Student: The target is a bacterial enzyme, [ribosomal protein bS18]-alanine N-acetyltransferase from Pseudomonadota. The site spans several strands, their neighboring loops and part of a helix.

The target sequence is: MSDVDVASAADAMMRPMEKGDIPTVMKIELLAYPQPWEVQVMEKCLQTTHYHCFVLEVAGKIEGYLFMSVVVGEMHILNICISPSIQGKGWGRELLHRTFDLAANQYQANMCFLEVRPSNTSALALYESEGFSEIGMRKNYYPASNGREDALVMAKSIIS

The starting design, a 73-residue minibinder with three helices, is: EDAFEAWLRRNRDRWARRFEDILDDGRLSMRERRRRLRRLVAEIGREFFARRGEEYDEDNYAIYLIILIILLL

Modelled complex:
Amino acid sequence: MSDVDVASAADAMMRPMEKGDIPTVMKIELLAYPQPWEVQVMEKCLQTTHYHCFVLEVAGKIEGYLFMSVVVGEMHILNICISPSIQGKGWGRELLHRTFDLAANQYQANMCFLEVRPSNTSALALYESEGFSEIGMRKNYYPASNGREDALVMAKSIIS
Amino acid sequence: EDAFEAWLRRNRDRWARRFEDILDDGRLSMRERRRRLRRLVAEIGREFFARRGEEYDEDNYAIYLIILIILLL
């Protein structure tokens, strides 16, 4: 797995998502996922008190995003994505690290949870390498082209 | 869709206000808020599982809280 170098990371900025960002975020979502969120889901997340939404800008262009909740010091990643145009270059790990920094420094979260498709082996490898461990499974949670797929539920402690 | 999730979605109106009230009550410490959430999750879980002749397993609290966050918020 490659890492983003220091100079490229310095050209990136993570900032709160704004309503005006949603059309761009939705374009990325449609390219990245066979079963994308609907725009109404993203709009609801922006309006929900315990939800926090961010975009990652690389060289002034939105290239990734994060939707999460924080409840009682526990962060749940609802959707996290790097644009296909920059995948395979370590930006997924970079966005995760920025997410952990937000968790610890801004939201005082000490745990992080997510769901992932077992078939998404690259995401699984990334999450395991970043200290996530399986804590459960939800049978037939995700839609799939040939039926349904289980959700692997993973958790990580955030060092405080 | 799993049976607990389908049942909770159908019964959302019974629980959503109480869930939001616990989250939004500024008078609660984090410790108090966490305790009330554990009790609410257990209450919901016990009701679902009792109708099936089963018992709620407290070890699954985190997974059920995630489900509540997704479905009730």
């Amino acid at each position: 797995m490659s890492d983003v170098d220091v100079a490229s990371a310095a050209d990136a900025m993570m900032r709160p998502m704004e309503k005006g960002d949603i059309p761009t975020v939705m374009k990325i979502e449609l390219l990245a996922y066979p079963q994308p969120w609907e725009v109404q889901v993203m709009e609801k997340c922006l309006q929900t008190t315990h939800y926090h939404c961010f975009v990652l800008e690389v060289a002034g262009k939105i290239e990734g995003y994060l939707f999460m909740s924080v409840v009682v010091g526990e962060m749940h990643i609802l959707n996290i994505c790097i644009s296909p145009s920059i995948q395979g270059k370590g930006w997924g790990r970079e966005l995760l690290h920025r997410t952990f920094d937000l968790a610890a420094n801004q939201y005082q979260a000490n745990m992080c949870f997510l769901e992932v498709r077992p078939s998404n082996t690259s995401a699984l490898a990334l999450y395991e390498s970043e200290g996530f461990s399986e804590i459960g499974m939800r049978k037939n949670y995700y839609p799939a082209s040939n039926g349904r797929e289980d959700a692997l539920v993973m958790a990580k402690s955030i060092i405080s | 869709e799993d049976a607990f999730e389908a049942w909770l979605r159908r019964n959302r109106d019974r629980w959503a206000r109480r869930f939001e009230d616990i989250l939004d009550d500024g008078r609660l410490s984090m410790r108090e808020r966490r305790r009330r959430l554990r009790r609410l999750v257990a209450e919901i879980g016990r009701e679902f599982f009792a109708r099936r002749g089963e018992e709620y397993d407290e070890d699954n609290y985190a997974i059920y809280l995630i489900i509540l966050i997704i479905l009730l918020l």

Tutor: All structures and effects here are computed predictions, not measurements, and real binding may differ. Each mutant is built on the best design so far, the baseline, and compared with it.

Student: In binder helix 3, Asp59 has no steady partner and Ile70 rests against target Leu78. If D59N+I70K were the only difference from the start, would binding remain the same?

Tutor: No, it is predicted to increase, and this becomes the baseline. Asn59 also lacks a partner, and Lys70 sits near the similarly charged target Arg138. Binder Arg12 is no longer close to target Lys44, possibly easing repulsion, but the contacts don't clearly explain the gain.

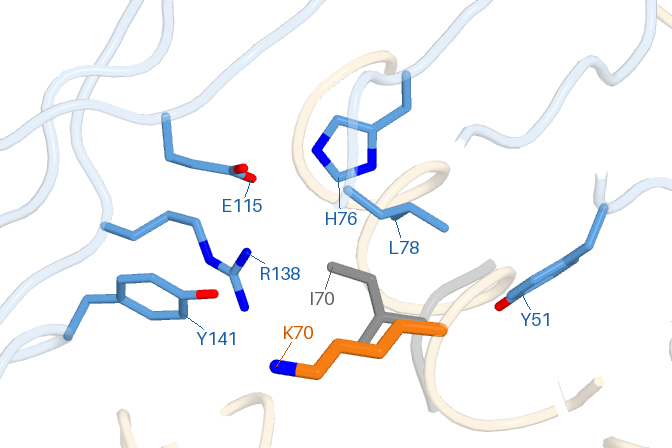
I70K near target Leu78, Glu115 and Arg138, with the old side chain gray, the new one orange and target residues blue. In every panel, a dashed line is a polar contact in that particular model; the text goes by what most predictions agree on, which may be fewer bonds.

Student: In the same helix, Ile66 touches target His76 and Phe113, and Ile67 touches target Arg138. Is I66V+I67K likely to make the binder stickier?

Tutor: No, it is expected to be far less sticky, and the binder cannot be placed reliably. Valine may leave a gap, and lysine may repel Arg138.

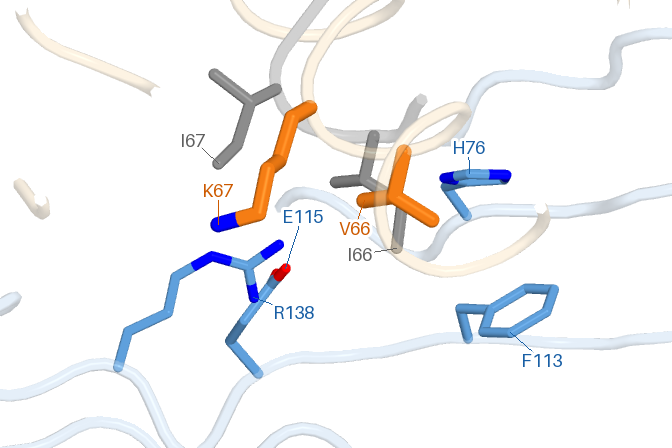
I66V+I67K with target His76, Phe113 and Arg138.

Student: At the binder's N-terminus, Glu1 grazes target Asn140 and Arg148, and Asp2 grazes target Arg138 and Lys139. In what direction, if any, would E1Y+D2Q move binding?

Tutor: Downward, in the prediction. Tyr1 leans on Arg138 and Gln2 hydrogen-bonds to the Asn140 backbone, but losing two negative charges beside this positive loop probably costs more.

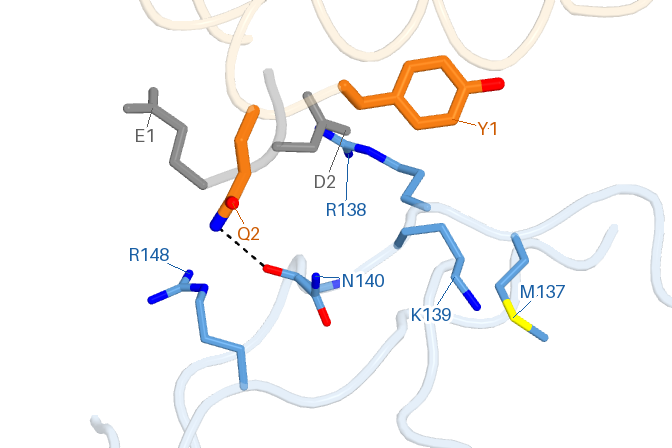
E1Y+D2Q with target Arg138, Lys139, Asn140 and Arg148.

Student: The binder's last residue, Leu73, lies against target His50 and Tyr51. With L73R alone, would binding stay the same?

Tutor: No, predicted binding falls sharply. Arg73 hydrogen-bonds to the backbone of target Thr49, apparently a poor trade for nonpolar contact with two rings.

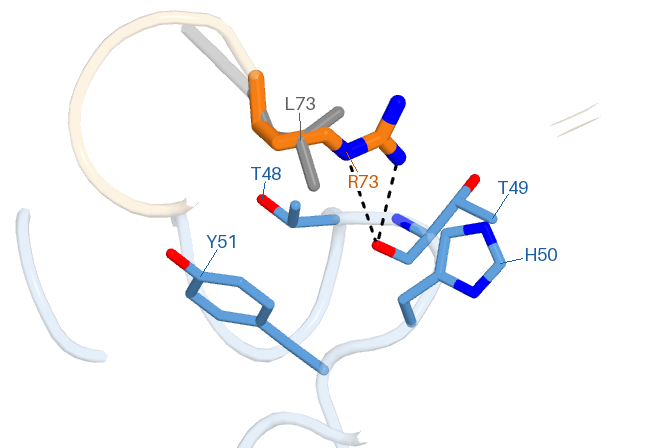
L73R with target Thr49, His50 and Tyr51.

Student: Tyr61 in binder helix 3 just brushes target Glu74. Is Y61R likely to make the binder stickier?

Tutor: No, predicted binding is about unchanged, so the baseline stays. Arg61 forms a salt bridge with Glu74, but the cost of pulling both charges from water may cancel the benefit.

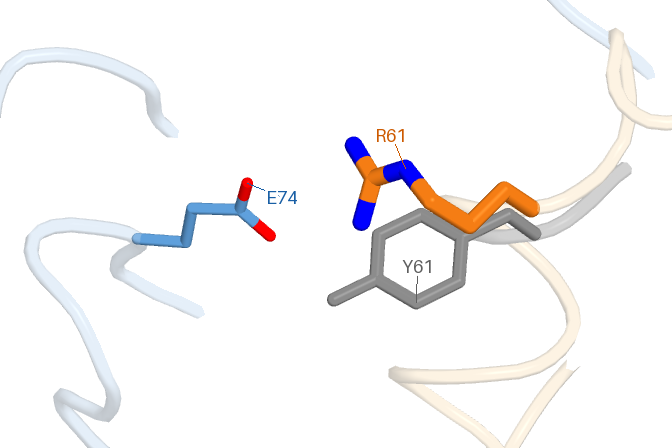
Y61R with target Glu74.

Student: Glu5 in binder helix 1 forms a salt bridge with target Arg138. Arg34 in helix 2 touches target Val72 and hydrogen-bonds to its backbone. Which way, if any, would E5K+R34Q move binding?

Tutor: Steeply downward, by prediction, with no dependable arrangement of the complex. Lys5 may repel Arg138, and the shorter Gln34 may miss the backbone.

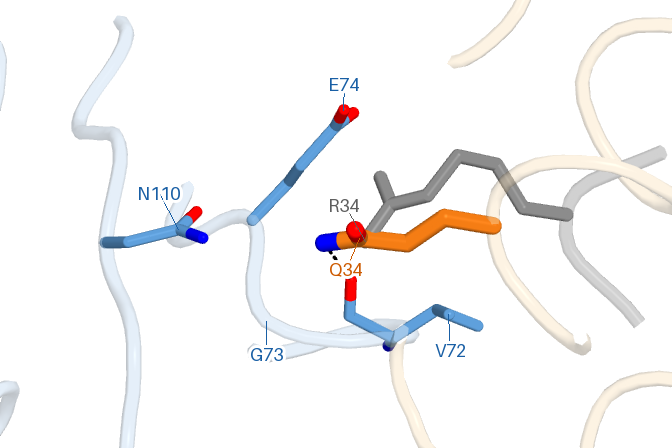
R34Q with target Val72, Gly73 and Glu74.

Student: Asp24 in binder helix 1 has only marginal contact with target His50. If D24Y were the only change, would binding remain the same?

Tutor: No, it is expected to decrease. Tyr24 settles against target Thr49 and His50, but binder Leu23 loses His50 and binder Leu73 loses target Tyr51. The ring seems to disturb existing packing.

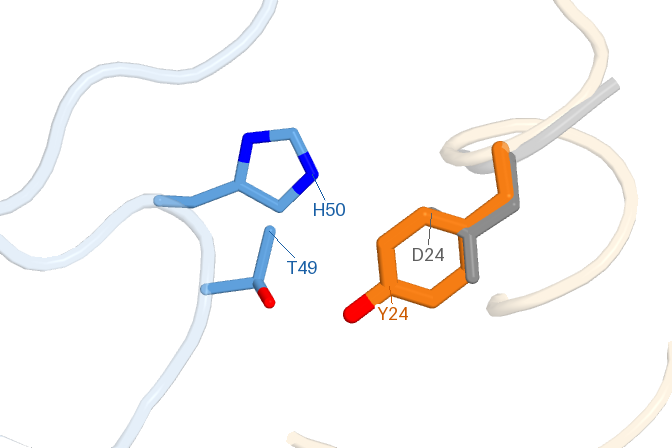
D24Y with target Thr49 and His50.

Student: Binder Glu1 skims target Asn140 and Arg148, while binder Arg34 holds the backbone of target Val72. Is E1D+R34F likely to add stickiness?

Tutor: No, the mutant is modelled as far less sticky. Asp1 hardly reaches Asn140, and Phe34 only grazes target Val72 and Glu74. Phenylalanine's side chain cannot donate the hydrogen bond, a plausible cause.

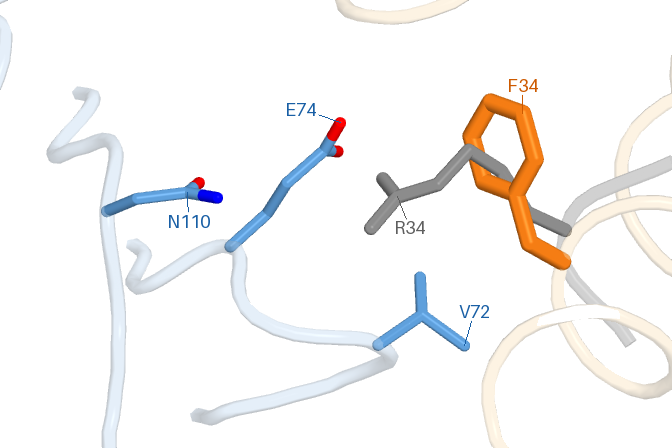
R34F with target Val72, Glu74 and Asn110.

Student: Arg33 in binder helix 2 also touches Val72, and binder Leu73 meets target His50 and Tyr51. In what direction, if any, would R33L+L73T move binding?

Tutor: Far downward, the prediction says, leaving the binder's position uncertain. Both replacements are shorter and may give up packing, though either could dominate.

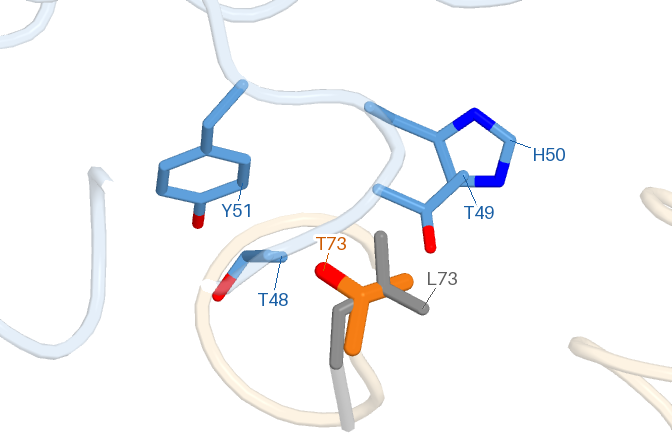
L73T with target His50 and Tyr51.

Student: Leu23 in binder helix 1 nestles against target His50 and Val71. Would binding remain the same with just L23Y?

Tutor: No, a large decrease is predicted, and no trustworthy complex emerges. Tyrosine is probably too bulky for this spot.

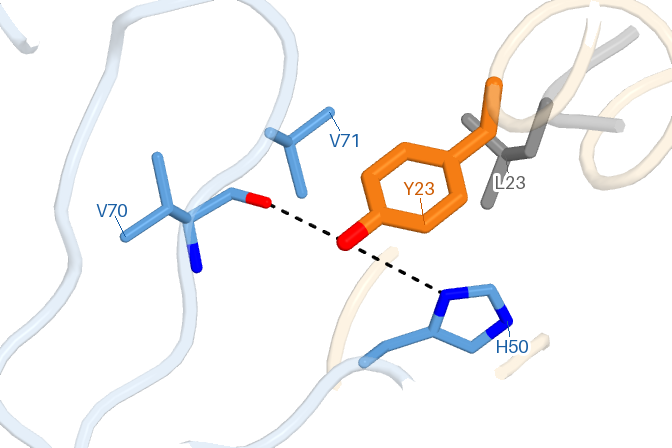
L23Y with target His50 and Val71.

Student: Take that same Leu23 together with binder Arg34, the partner of target Val72. Is L23K+R34I likely to be stickier?

Tutor: No, it is predicted to be much less sticky, with no clear docking position. Lysine would put a charge against nonpolar target Val71, and isoleucine cannot replace arginine's hydrogen bond, so both may hurt.

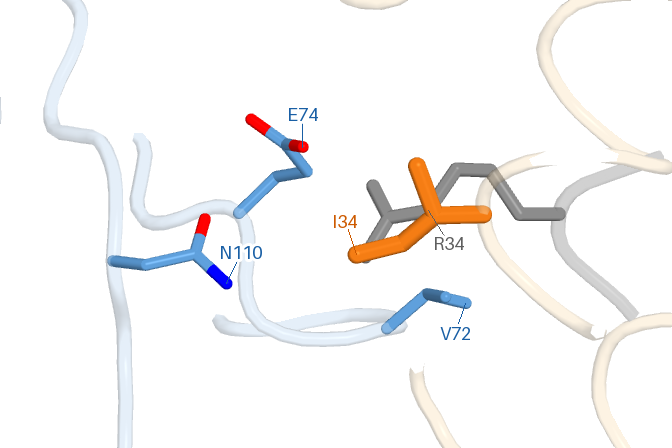
R34I with target Val72, Glu74 and Asn110.

Student: Again starting from Leu23 against target His50 and Val71, which way, if any, would L23V move binding?

Tutor: Downward, as computed, though less than with tyrosine. Val23 keeps His50 but loses Val71, and binder Leu73 slips off His50. Despite some new contacts elsewhere, valine seems too short to do leucine's job.

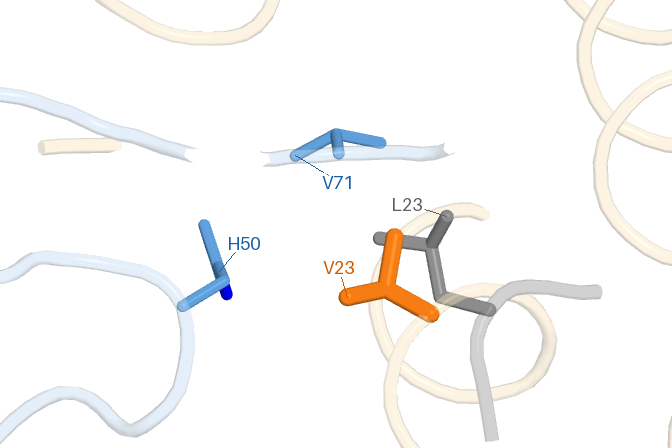
L23V with target His50 and Val71.

Student: Ala62 in binder helix 3 touches target Phe113, and binder Leu73 touches target His50 and Tyr51. If A62K+L73I were the only difference, would binding remain the same?

Tutor: No, it is predicted to increase, and both changes join the baseline. Lys62 keeps Phe113 and adds a salt bridge to target Glu74. Ile73 fits among target Lys44, Cys45, Thr48 and Tyr51, while binder Asp2 pairs with target Arg138. Charge pairing and broader packing may both help, but their shares can't be separated.

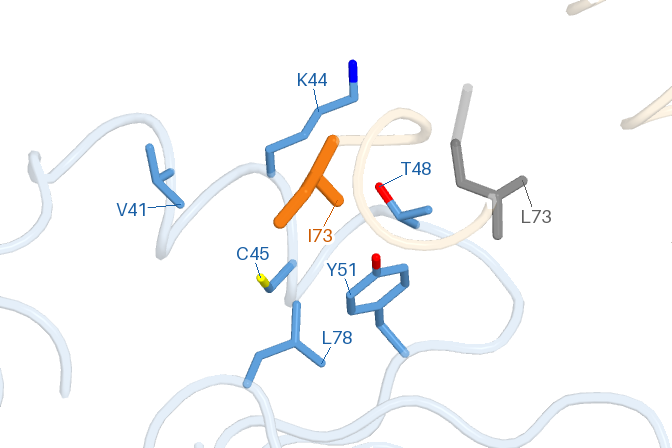
L73I with target Lys44, Cys45, Thr48 and Tyr51, the old binder overlaid on the new pose.

Student: Binder Glu1 now makes backbone-to-backbone hydrogen bonds with target Asn140 and Tyr141, and Leu37 in binder helix 2 presses on target Val72. Is E1V+L37Y likely to make it stickier?

Tutor: No, expected binding is far weaker, and the placement becomes unreliable. Tyrosine may crowd Val72, while Val1 removes a negative charge near the target's positive loop.

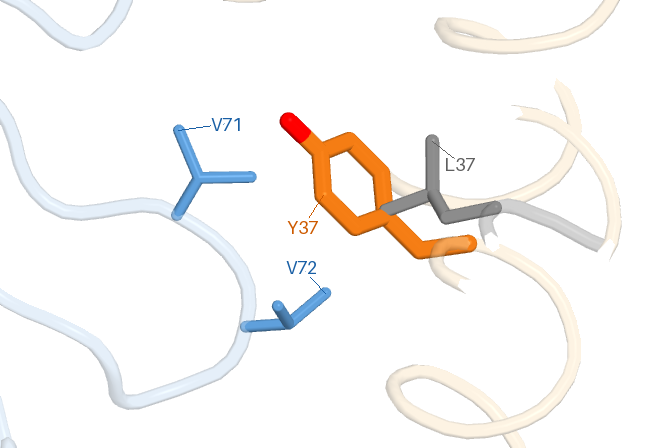
L37Y with target Val71 and Val72.

Student: Binder Arg34 still bonds to target Val72. Ile69 in helix 3 touches target Tyr51 and Val71, its backbone hydrogen-bonding to Tyr51. In what direction, if any, would R34K+I69Y move binding?

Tutor: Strongly downward, in the prediction. Lys34 touches Val72 without the hydrogen bond. Tyr69 keeps Val71 and bonds to target Glu74 but loses Tyr51, and binder Leu23 and Asp24 both lose target His50. Those losses probably outweigh the gains.

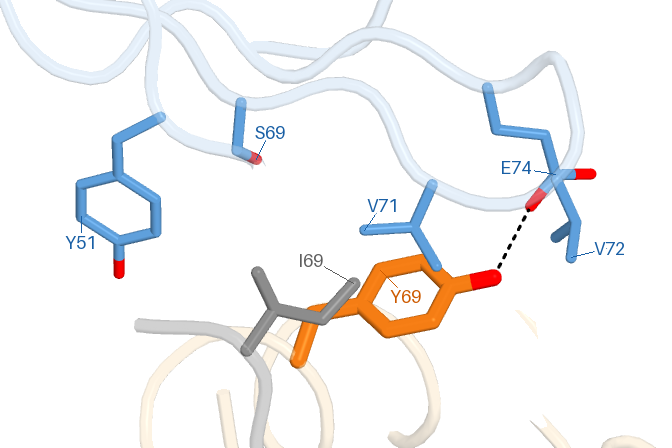
I69Y with target Tyr51, Val71 and Glu74.

Student: In the baseline, binder Asp24 hydrogen-bonds to target His50, and binder Ile67 lies against target Arg138. Would D24S+I67E leave binding the same?

Tutor: No, predicted binding decreases. Glu67 gains a salt bridge to Arg138 and a hydrogen bond to target Tyr141, but sits near negative target Glu115. Binder Asp2 loses its bridge to Arg138, and Ser24 scarcely reaches His50. The new bridge may merely replace an old one.

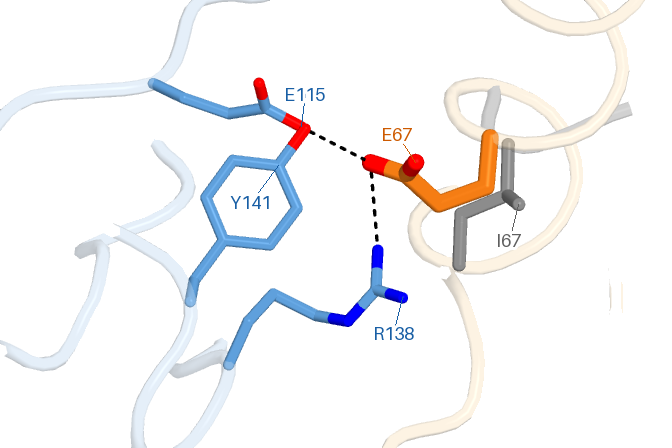
I67E with target Glu115, Arg138 and Tyr141.

Student: At that same contact between Ile67 and target Arg138, is I67S likely to make the binder stickier?

Tutor: Yes, it is predicted to be far stickier, and becomes the baseline. Ser67 hydrogen-bonds to Arg138. Binder Glu1 gains a backbone hydrogen bond to target Arg148, and binder Asp2 meets target Tyr141, although binder Ile66 loses target Phe113. A small, neutral, polar residue may satisfy the arginine while letting the N-terminus settle in.

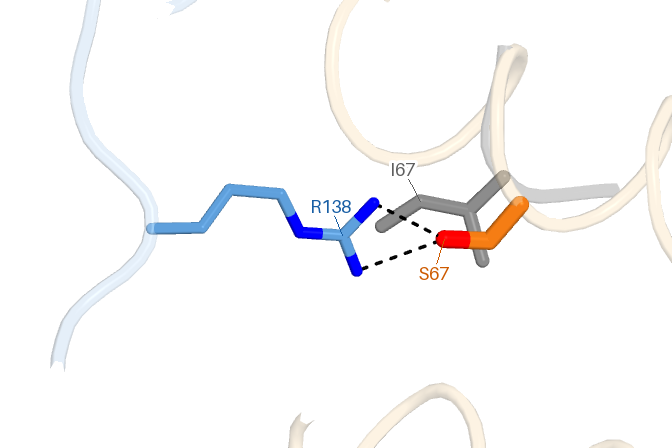
I67S with target Arg138.

Student: Binder Glu1 bonds through its backbone to target Tyr141 and Arg148. Binder Glu5 bridges to target Arg138 and bonds to Tyr141, but lies near target Glu115. Which way, if any, would E1F+E5Y move binding?

Tutor: Downward, as modelled. Both rings only skim the target's loop, suggesting that aromatic bulk doesn't make up for the lost polar bonds.

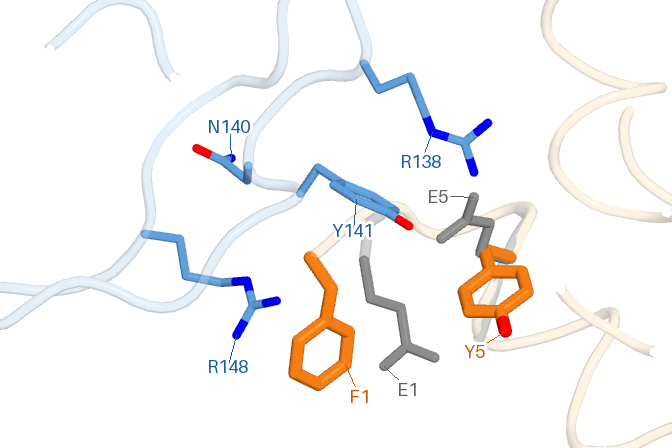
E1F+E5Y with target Arg138, Tyr141 and Arg148, the old binder overlaid on the new pose.

Student: In binder helix 3, Ile63 touches target Gly136, Arg138 and Val153. Lys70, though near Arg138, touches target Leu78, bridges to Glu115 and hydrogen-bonds to Tyr141. With only I63E+K70H, would binding remain the same?

Tutor: No, it is expected to drop greatly, with no credible bound arrangement. Glu63 may bury a charge, and the shorter, mostly neutral histidine probably cannot keep lysine's bonds.

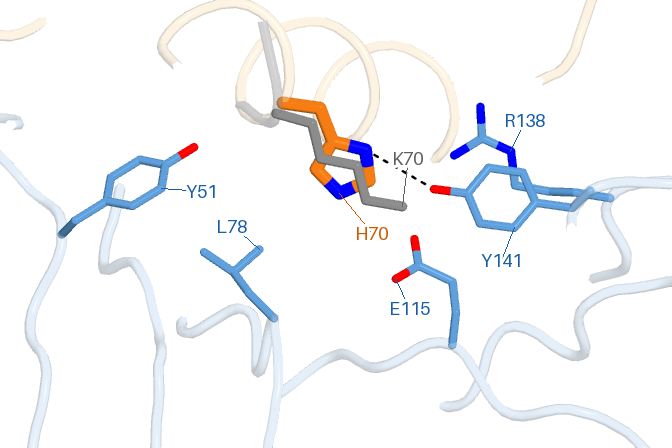
K70H with target Leu78, Glu115, Arg138 and Tyr141.

Student: Which design comes out best overall?

Tutor: The one carrying D59N+A62K+I67S+I70K+L73I. It is predicted to bind far better than the start, with a confidently modelled interface.

Its sequence is: EDAFEAWLRRNRDRWARRFEDILDDGRLSMRERRRRLRRLVAEIGREFFARRGEEYDENNYKIYLISLIKLLI

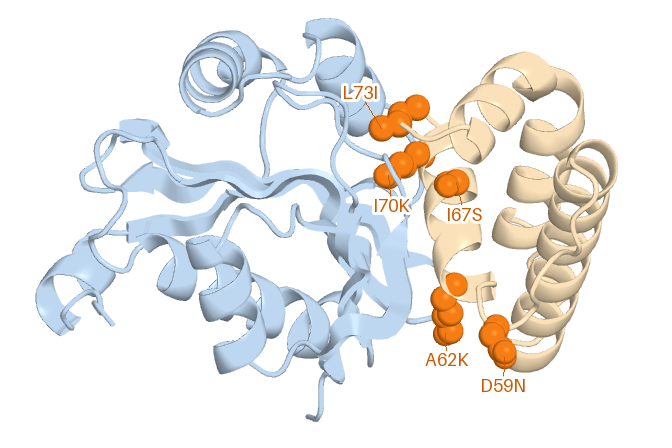
The whole final complex, with the target pale blue, the binder pale orange and side chains that differ from the start as orange spheres.

Student: So what does this target want from a binder?

Tutor: Around target Arg138 and Tyr141, the predictions favor acidic residues at binder positions 1, 2 and 5, and a small, neutral hydrogen-bonding residue at 67. Ser67 is the only gain traced to a single change. Binder Lys62 and Lys70 complement target Glu74 and Glu115, though each arrives alongside another change.

They also favor medium-sized aliphatic side chains: leucine at 23 against target His50 and Val71, and isoleucine or leucine at 73 by target Tyr51. Paired changes suggest, less firmly, keeping binder Leu37, Ile63, Ile66 and Ile69, plus Arg34 for its hydrogen bond to the backbone of target Val72.

The predictions argue against aromatic replacements at 23 and 24, and probably at 34, 37 and 69, against charges in the nonpolar contacts, and against stripping acids from the N-terminus. A new salt bridge or hydrogen bond does not by itself promise better predicted binding, especially when existing contacts are lost with it.